The target is an integrase from Haloarculaceae, possibly a single domain of it.

Target sequence: MSDTPDPILDKLPPERLLDADHLQPIVAGINCMHSMETVQRYLAYENKHQNRTPVQSRLRERAREIRRDESDAEKQAIV

Starting minibinder: SNNSSDEALIREFLKNLLKEIMDDPDLPLSKDELVEYALKQFFAVFGDEISVDEVRKIAEEAAEEVIAERAANQ

Backbone model:
């Protein structure tokens, strides 16, 4: 579990990243999100504004990836 | 200025962006074209506060890293 804020929130806040004209840089930015809090902020913004299914789906998938990574790190720390 | 933390984010973003572009079957790009395409997308999102020459160098390095990683994972 990480308490450190993701740097992307400072450089590409939701209103900037999610305003991109192409999906590729949006997905690249989503892949730079490393905490559940970060992902939830971008998802809340997308739900409230453009409400695009491909963007929402990728954000939800990113959240699942973060949860899996946290679970895997916990298992390795026990071993 | 915290150039090292900004560079780390830019490198991570460019690496992720290059992977997305490389996975697009409609964009069969050479390495040089890949880097130039990624630079266009990067500056459309990050703006123009950052030196193009500095970002190009990072993008070239990131492209080499992605290509090497994929070759190792064949």
């Amino acid at each position: 579990m990480s308490d450190t804020p993701d740097p992307i929130l400072d450089k590409l806040p939701p209103e900037r990243l999610l305003d991109a004209d192409h999906l590729q840089p949006i997905v690249a930015g989503i892949n730079c999100m490393h905490s559940m809090e970060t992902v939830q902020r971008y998802l809340a913004y997308e739900n409230k504004h453009q409400n695009r299914t491909p963007v929402q789906s990728r954000l939800r998938e990113r959240a699942r990836e973060i949860r899996r990574d946290e679970s895997d790190a916990e298992k390795q720390a026990i071993v | 200025s915290n150039n090292s933390s900004d560079e780390a984010l830019i490198r991570e973003f460019l690496k992720n962006l290059l992977k997305e572009i490389m996975d697009d079957p409609d964009l069969p790009l050479s390495k040089d074209e890949l880097v130039e395409y990624a630079l266009k997308q990067f500056f459309a999102v990050f703006g123009d506060e950052i030196s193009v020459d500095e970002v190009r160098k990072i993008a070239e390095e990131a492209a080499e890293e992605v290509i090497a990683e994929r070759a190792a994972n064949q």

All structures and changes in binding described here were computed by a structure prediction model rather than measured.

## Step 1: positions 5, 18 and 55

Ser5→Ala, Leu18→Ile and Val55→Ala made the starting binder more likely to bind, by the model. None of these residues kept steady contact with the target before or after, so contacts did not explain the gain. This variant became the template, the best design so far and the base for further mutations.

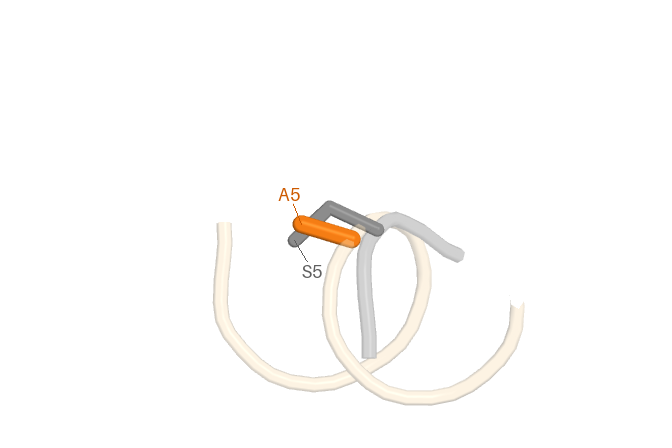
Ser5→Ala, with the old side chain gray and the new one orange; target residues, blue in close-ups, are too distant to appear. Here and below, any dashes link polar atoms that lie close in one sampled model; the description keeps to bonds found in a majority of the models.

## Step 2: along helix 1

With Leu9→Arg, Glu12→Asp and Glu20→Arg, the model found binding far less likely. Leu9 had nestled against the target's Pro7, Ile8, Lys11 and Cys32, whereas arginine reached only Pro7. The shorter Asp12 lost the hydrogen bond to target His34, Arg20 lost target Gln24, and the salt bridge from binder Asp6 to target Lys11 broke. A charge on the largely nonpolar patch around position 9 was one plausible cause.

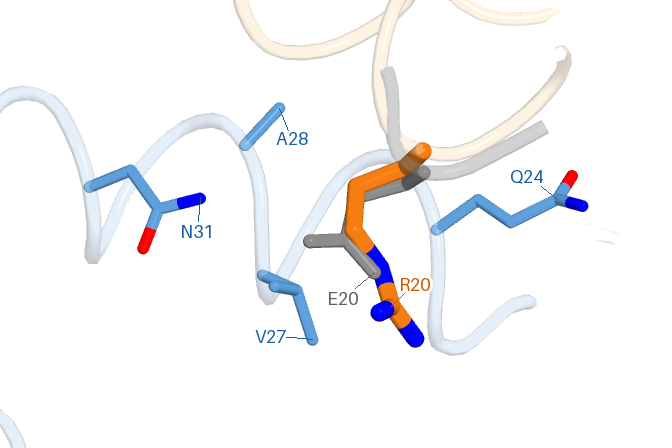
Glu20→Arg beside target Gln24, Val27, Ala28 and Asn31.

## Step 3: positions 12, 37 and 45

Glu12→Ala, Tyr37→Met and Val45→Leu left the predicted chance of binding about the same and were not kept. Leu45 traded target Leu12 and Pro25 for Ala20 while retaining the backbone hydrogen bond to target Arg16. Hydrogen bonds from binder positions 12, 24 and 46 to the target's His34, Gln24 and Arg16 disappeared, suggesting that none was essential.

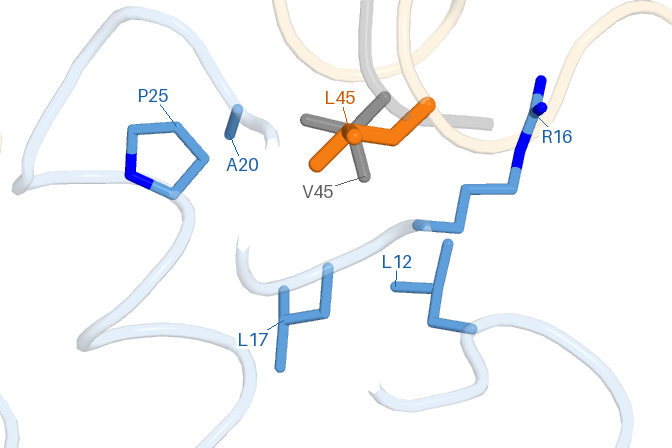
Val45→Leu among target Leu12, Arg16, Leu17, Ala20 and Pro25.

## Step 4: positions 5, 9 and 28

A variant carrying Ala5→Ser, Leu9→Phe and Pro28→Arg was, by the model, about as likely to bind as the template. The larger ring at 9 kept leucine's partners and added target Leu12, while binder Gln41 came away from target His22. Positions 5 and 28 stayed off the interface. There seemed to be room for phenylalanine, but the template stayed as it was.

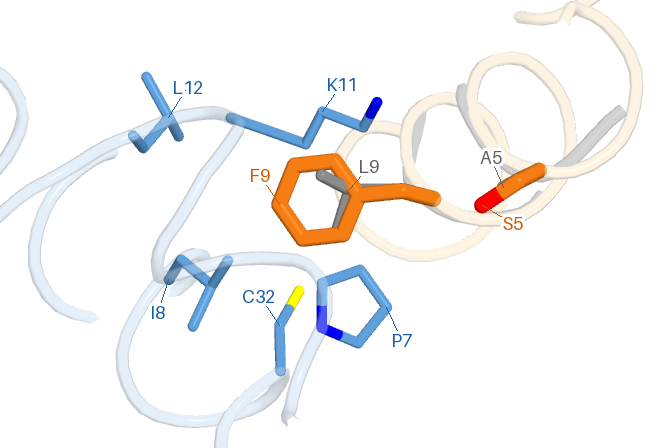
Leu9→Phe and Ala5→Ser, with target Pro7, Ile8, Lys11, Leu12 and Cys32.

## Step 5: positions 12, 37 and 45 again

Glu12→Thr, Tyr37→Leu and Val45→Asp made binding far less likely in the prediction. Val45 had rested on target Leu12 and Pro25, but aspartate only grazed Arg16. The binder also lost its hydrogen bonds to target His34 and Gln24 and its Gln41 contact with target His22. Similar losses had been tolerated in steps 3 and 4, so suspicion fell on placing a carboxylate at a hydrophobic site.

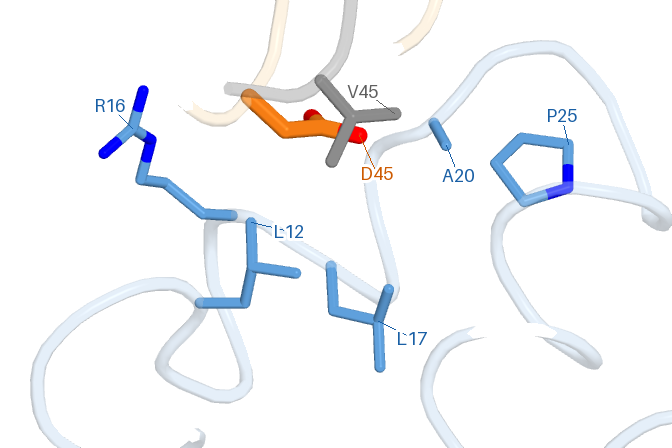
Val45→Asp near target Leu12, Arg16 and Pro25.

## Step 6: positions 13, 17 and 37

After Phe13→Val, Leu17→Tyr and Tyr37→Leu, the model judged the design far less likely to bind. It could not place the binder reliably, so only the old contacts offered clues. In helix 1, Phe13 had covered target Leu12, Pro25, Ala28, Gly29 and Cys32, with Leu17 alongside on Gln24, Pro25 and Ala28. Valine may have left a gap, and tyrosine may have crowded its site.

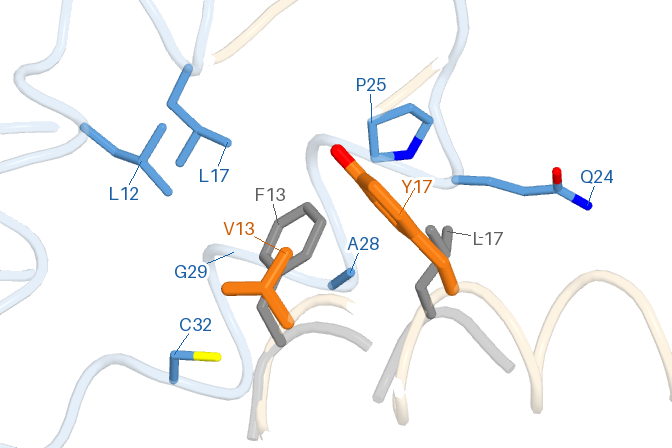
Phe13→Val and Leu17→Tyr, with target Gln24, Pro25, Ala28 and Gly29.

## Step 7: positions 9, 45 and 46

Leu9→Gln, Val45→Pro and Phe46→Lys gave a design predicted to be far less likely to bind. Gln9 held only target Pro7 and Ile8, and Pro45, a poor fit for a helix, made no lasting contact. In the loop, Lys46 gave up target Leu12 and formed a salt bridge with target Asp19. That bridge and new packing by binder Phe42 apparently could not replace the three hydrophobic side chains.

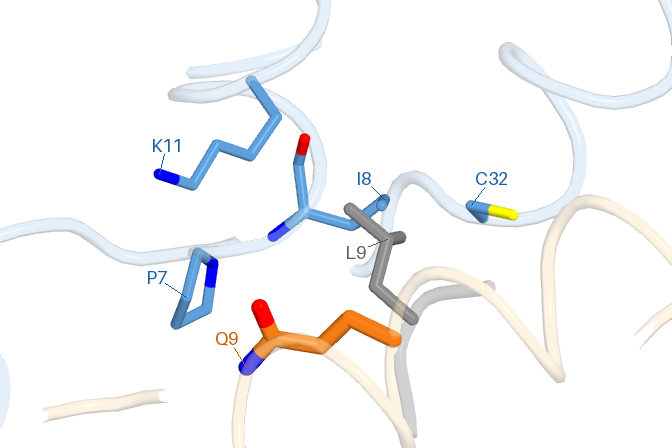
Leu9→Gln beside target Pro7, Ile8, Lys11 and Cys32.

## Step 8: positions 12, 13 and 49

The model rated Glu12→Leu, Phe13→Trp and Glu49→Arg together as less likely to bind. Trp13 hydrogen-bonded to the backbone of target Pro25 but lost Leu12 and Gly29, suggesting that the larger ring could not settle where phenylalanine had. Binder Leu12 kept target Cys32 without the His34 bond, and position 49 remained peripheral.

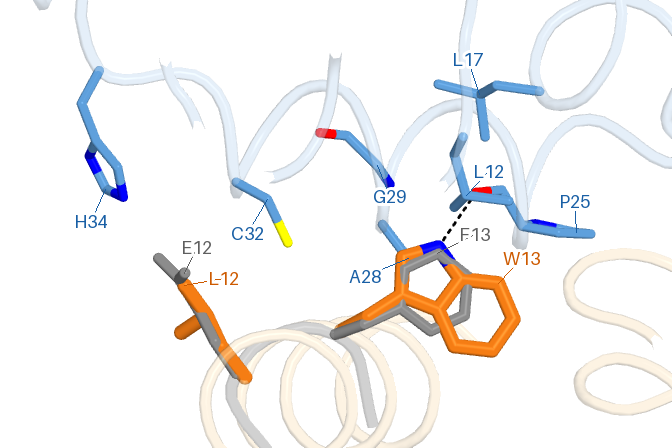
Phe13→Trp and Glu12→Leu, with target Pro25, Gly29, Cys32 and His34.

## Step 9: positions 9, 13 and 46

Leu9→Tyr, Phe13→Met and Phe46→Asn sharply lowered the modelled likelihood of binding. Met13 retained target Ala28, Gly29 and Cys32 but lost Leu12 and Pro25, so a flexible chain seemed a poor substitute for a flat ring. Tyr9 also lost target Cys32, and Asn46 lacked the backbone bond to target Arg16, so the cost may have been shared.

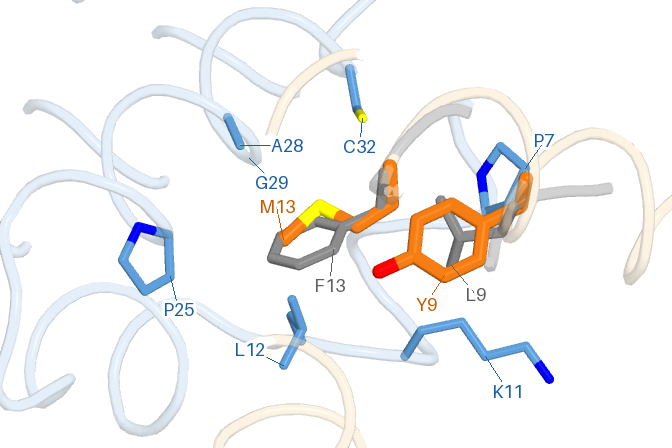
Phe13→Met and Leu9→Tyr, with target Pro7, Leu12, Pro25 and Cys32.

## Step 10: positions 9, 46 and 48

With Leu9→Phe, Phe46→Tyr and Asp48→Gly, the design was more likely to bind, by the model, and became the new template. Phe9 lay against target Pro7, Ile8, Leu12 and Cys32. Tyr46 moved from target Leu12 to Lys11, binder Gly47 gained a backbone-to-backbone hydrogen bond with that lysine, and binder Val45 exchanged target Pro25 for Ala20.

Glycine's flexibility may have let the loop approach more closely. Since Phe9 had brought no gain with different companions in step 4, the loop mutations probably contributed, although none was tested alone.

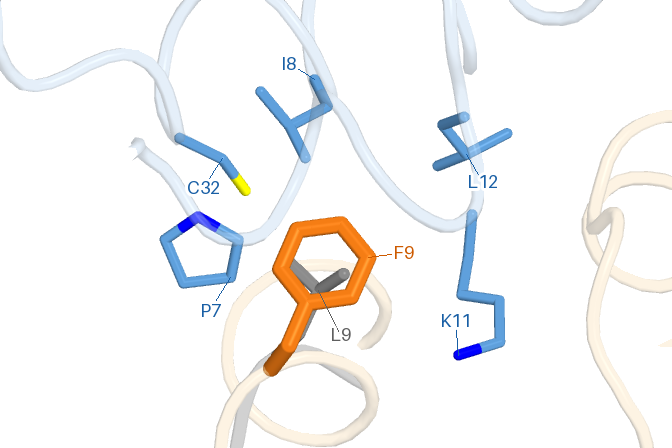
Leu9→Phe among target Pro7, Ile8, Lys11, Leu12 and Cys32.

## Step 11: positions 12, 16 and 46

Glu12→Gln, Asn16→Gln and Tyr46→Trp left the predicted likelihood of binding essentially unchanged from the new template. The longer Gln16 added a hydrogen bond to target Asn31, and Trp46 reached target Leu12 as well as Lys11, while Gln12 lost the bond to target His34. These changes may have cancelled out or mattered little, and the mutations were not carried forward.

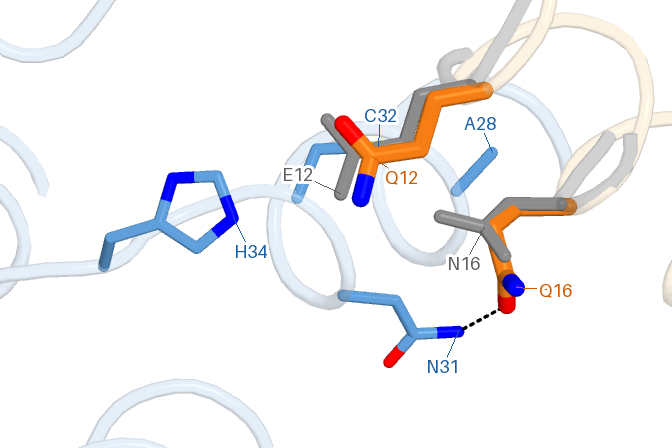
Asn16→Gln and Glu12→Gln beside target Ala28, Asn31, Cys32 and His34.

## Step 12: positions 16, 24 and 45

Combining Asn16→Ile, Asp24→Ser and Val45→Phe made binding far less likely, according to the model. Ile16 kept the same partners, Ser24 lost the hydrogen bond to target Gln24, and Phe45 added target Pro25. However, binder Tyr46 and Gly47 both let go of target Lys11. The bulky ring at 45 may have levered the neighbouring loop away.

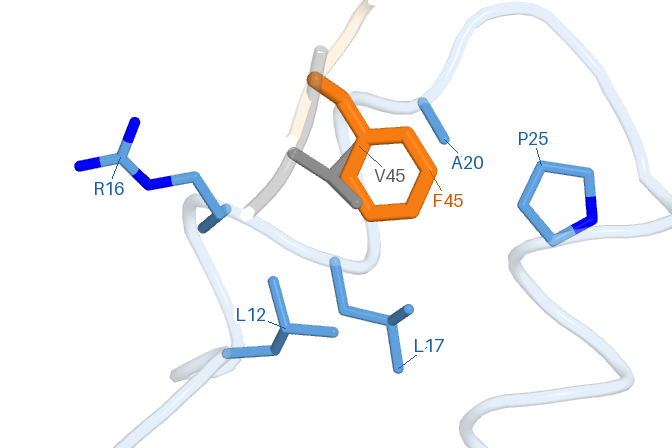
Val45→Phe among target Leu12, Arg16, Ala20 and Pro25.

## Step 13: positions 13, 37 and 41

Phe13→Asp, Tyr37→Ser and Gln41→Lys produced a variant the model considered far less likely to bind. No trustworthy bound arrangement emerged. Burying aspartate on the nonpolar surface that Phe13 had covered would be costly, though the helix 2 mutations near target His22 could also have contributed.

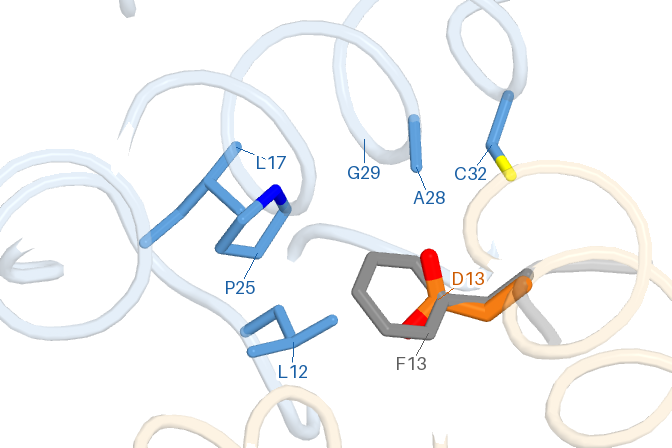
Phe13→Asp, laid onto the earlier design's pose, with target Leu12, Pro25, Ala28, Gly29 and Cys32.

## Step 14: positions 13, 17 and 21

For Phe13→His, Leu17→Phe and Ile21→Leu, predicted binding was far less likely. The binder's placement was too uncertain to read new contacts. The original residues had formed a hydrophobic stripe along helix 1, ending with Ile21 on target Gln24. A more polar ring at 13 and extra bulk at 17 may have spoiled that fit.

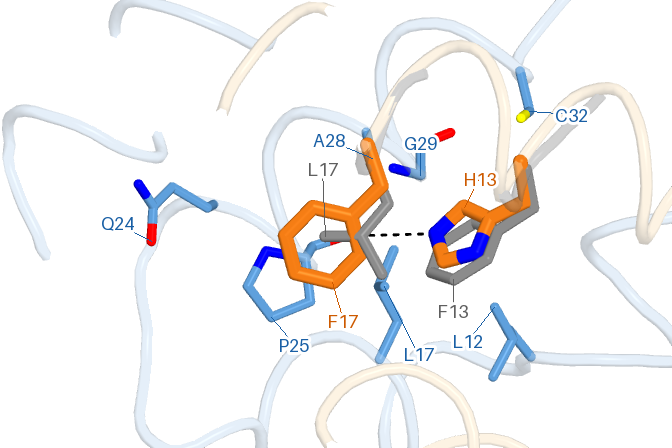
Phe13→His and Leu17→Phe, with target Gln24, Pro25, Ala28 and Cys32.

## Step 15: positions 9, 21 and 41

Phe9→Lys, Ile21→Phe and Gln41→Thr left the design far less likely to bind in the model. The binder shifted, and neither Lys9 nor Phe21 stayed in touch with the target. Binder Phe13 lost target Pro25, and binder Asp6 lost its salt bridge to target Lys11. As in step 2, a positive charge at 9 looked unsuitable.

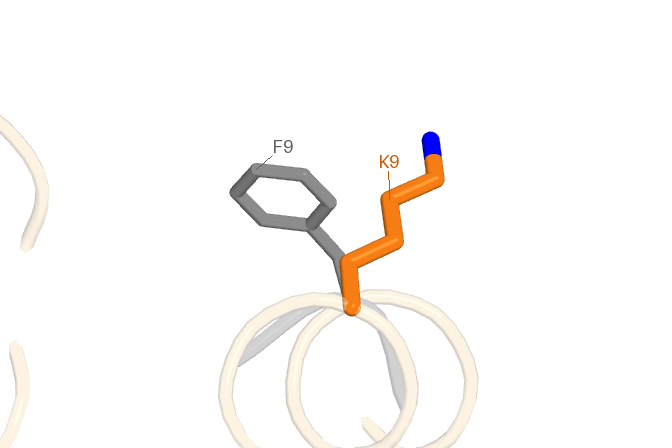
Phe9→Lys, with the old binder laid onto the new pose and no target residue near enough to draw.

## Step 16: positions 17, 20 and 27

Introducing Leu17→Phe, Glu20→Asp and Leu27→Phe greatly reduced the predicted chance of binding. Phe17 kept leucine's partners, but the shorter Asp20 only brushed target Gln24 and Val27, where glutamate had rested, and Phe27 made no stable contact. Binder Tyr37 replaced Asp24 in hydrogen-bonding to target Gln24, and binder Gln41 left target His22. Lost reach at 20 or crowding at 17 could have been responsible.

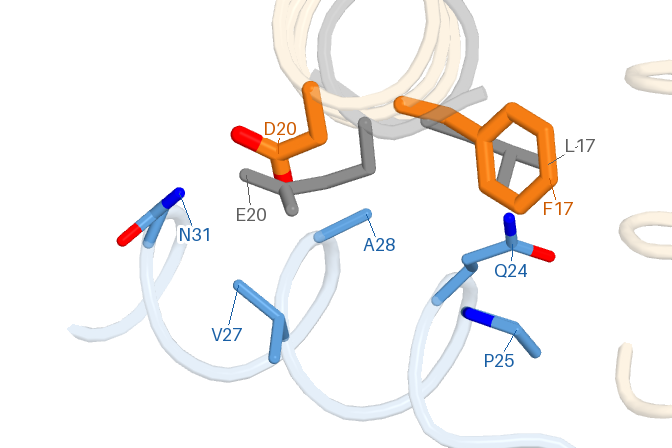
Leu17→Phe and Glu20→Asp beside target Gln24, Pro25, Val27, Ala28 and Asn31.

## The final design and what the predictions favored

The best design came from step 10 and was predicted to be far more likely to bind than the start. It carried Ser5→Ala, Leu9→Phe, Leu18→Ile, Phe46→Tyr, Asp48→Gly and Val55→Ala.

Final sequence: SNNSADEAFIREFLKNLIKEIMDDPDLPLSKDELVEYALKQFFAVYGGEISVDEARKIAEEAAEEVIAERAANQ

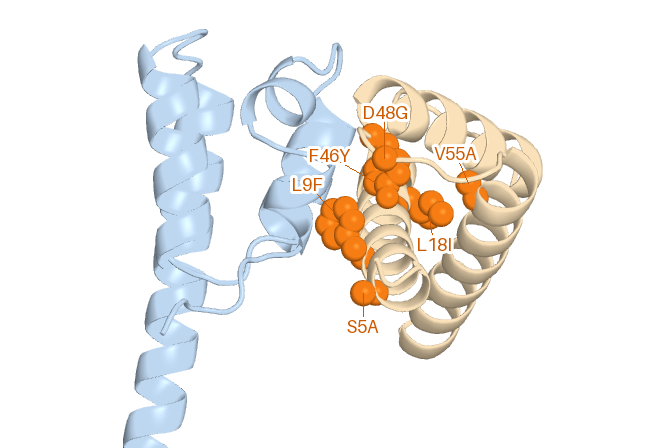
The final complex, with the target pale blue, the binder pale orange and side chains that differ from the start as orange spheres.

The predictions favored a hydrophobic face on binder helix 1: phenylalanine or leucine at 9 against target Pro7, Ile8 and Cys32, phenylalanine at 13 over target Pro25, Ala28 and Gly29, and leucine at 17 beside it. Every variant that replaced Phe13 or Leu17 fared worse, though always with other mutations present.

Next to that face, they favored valine at 45, with leucine tolerated, and a Tyr46–Gly47–Gly48 loop against target Lys11. At the binder's polar rim, positions 12 and 16 accepted glutamine, while the best design retained the Asp6 salt bridge and the long side chain of Glu20. The changes to avoid, as inferred from these combined mutations, were charged or strongly polar residues at 9, 13 and 45, aromatic bulk at 17 and 45, proline at 45, and loss of the aromatic ring at 46.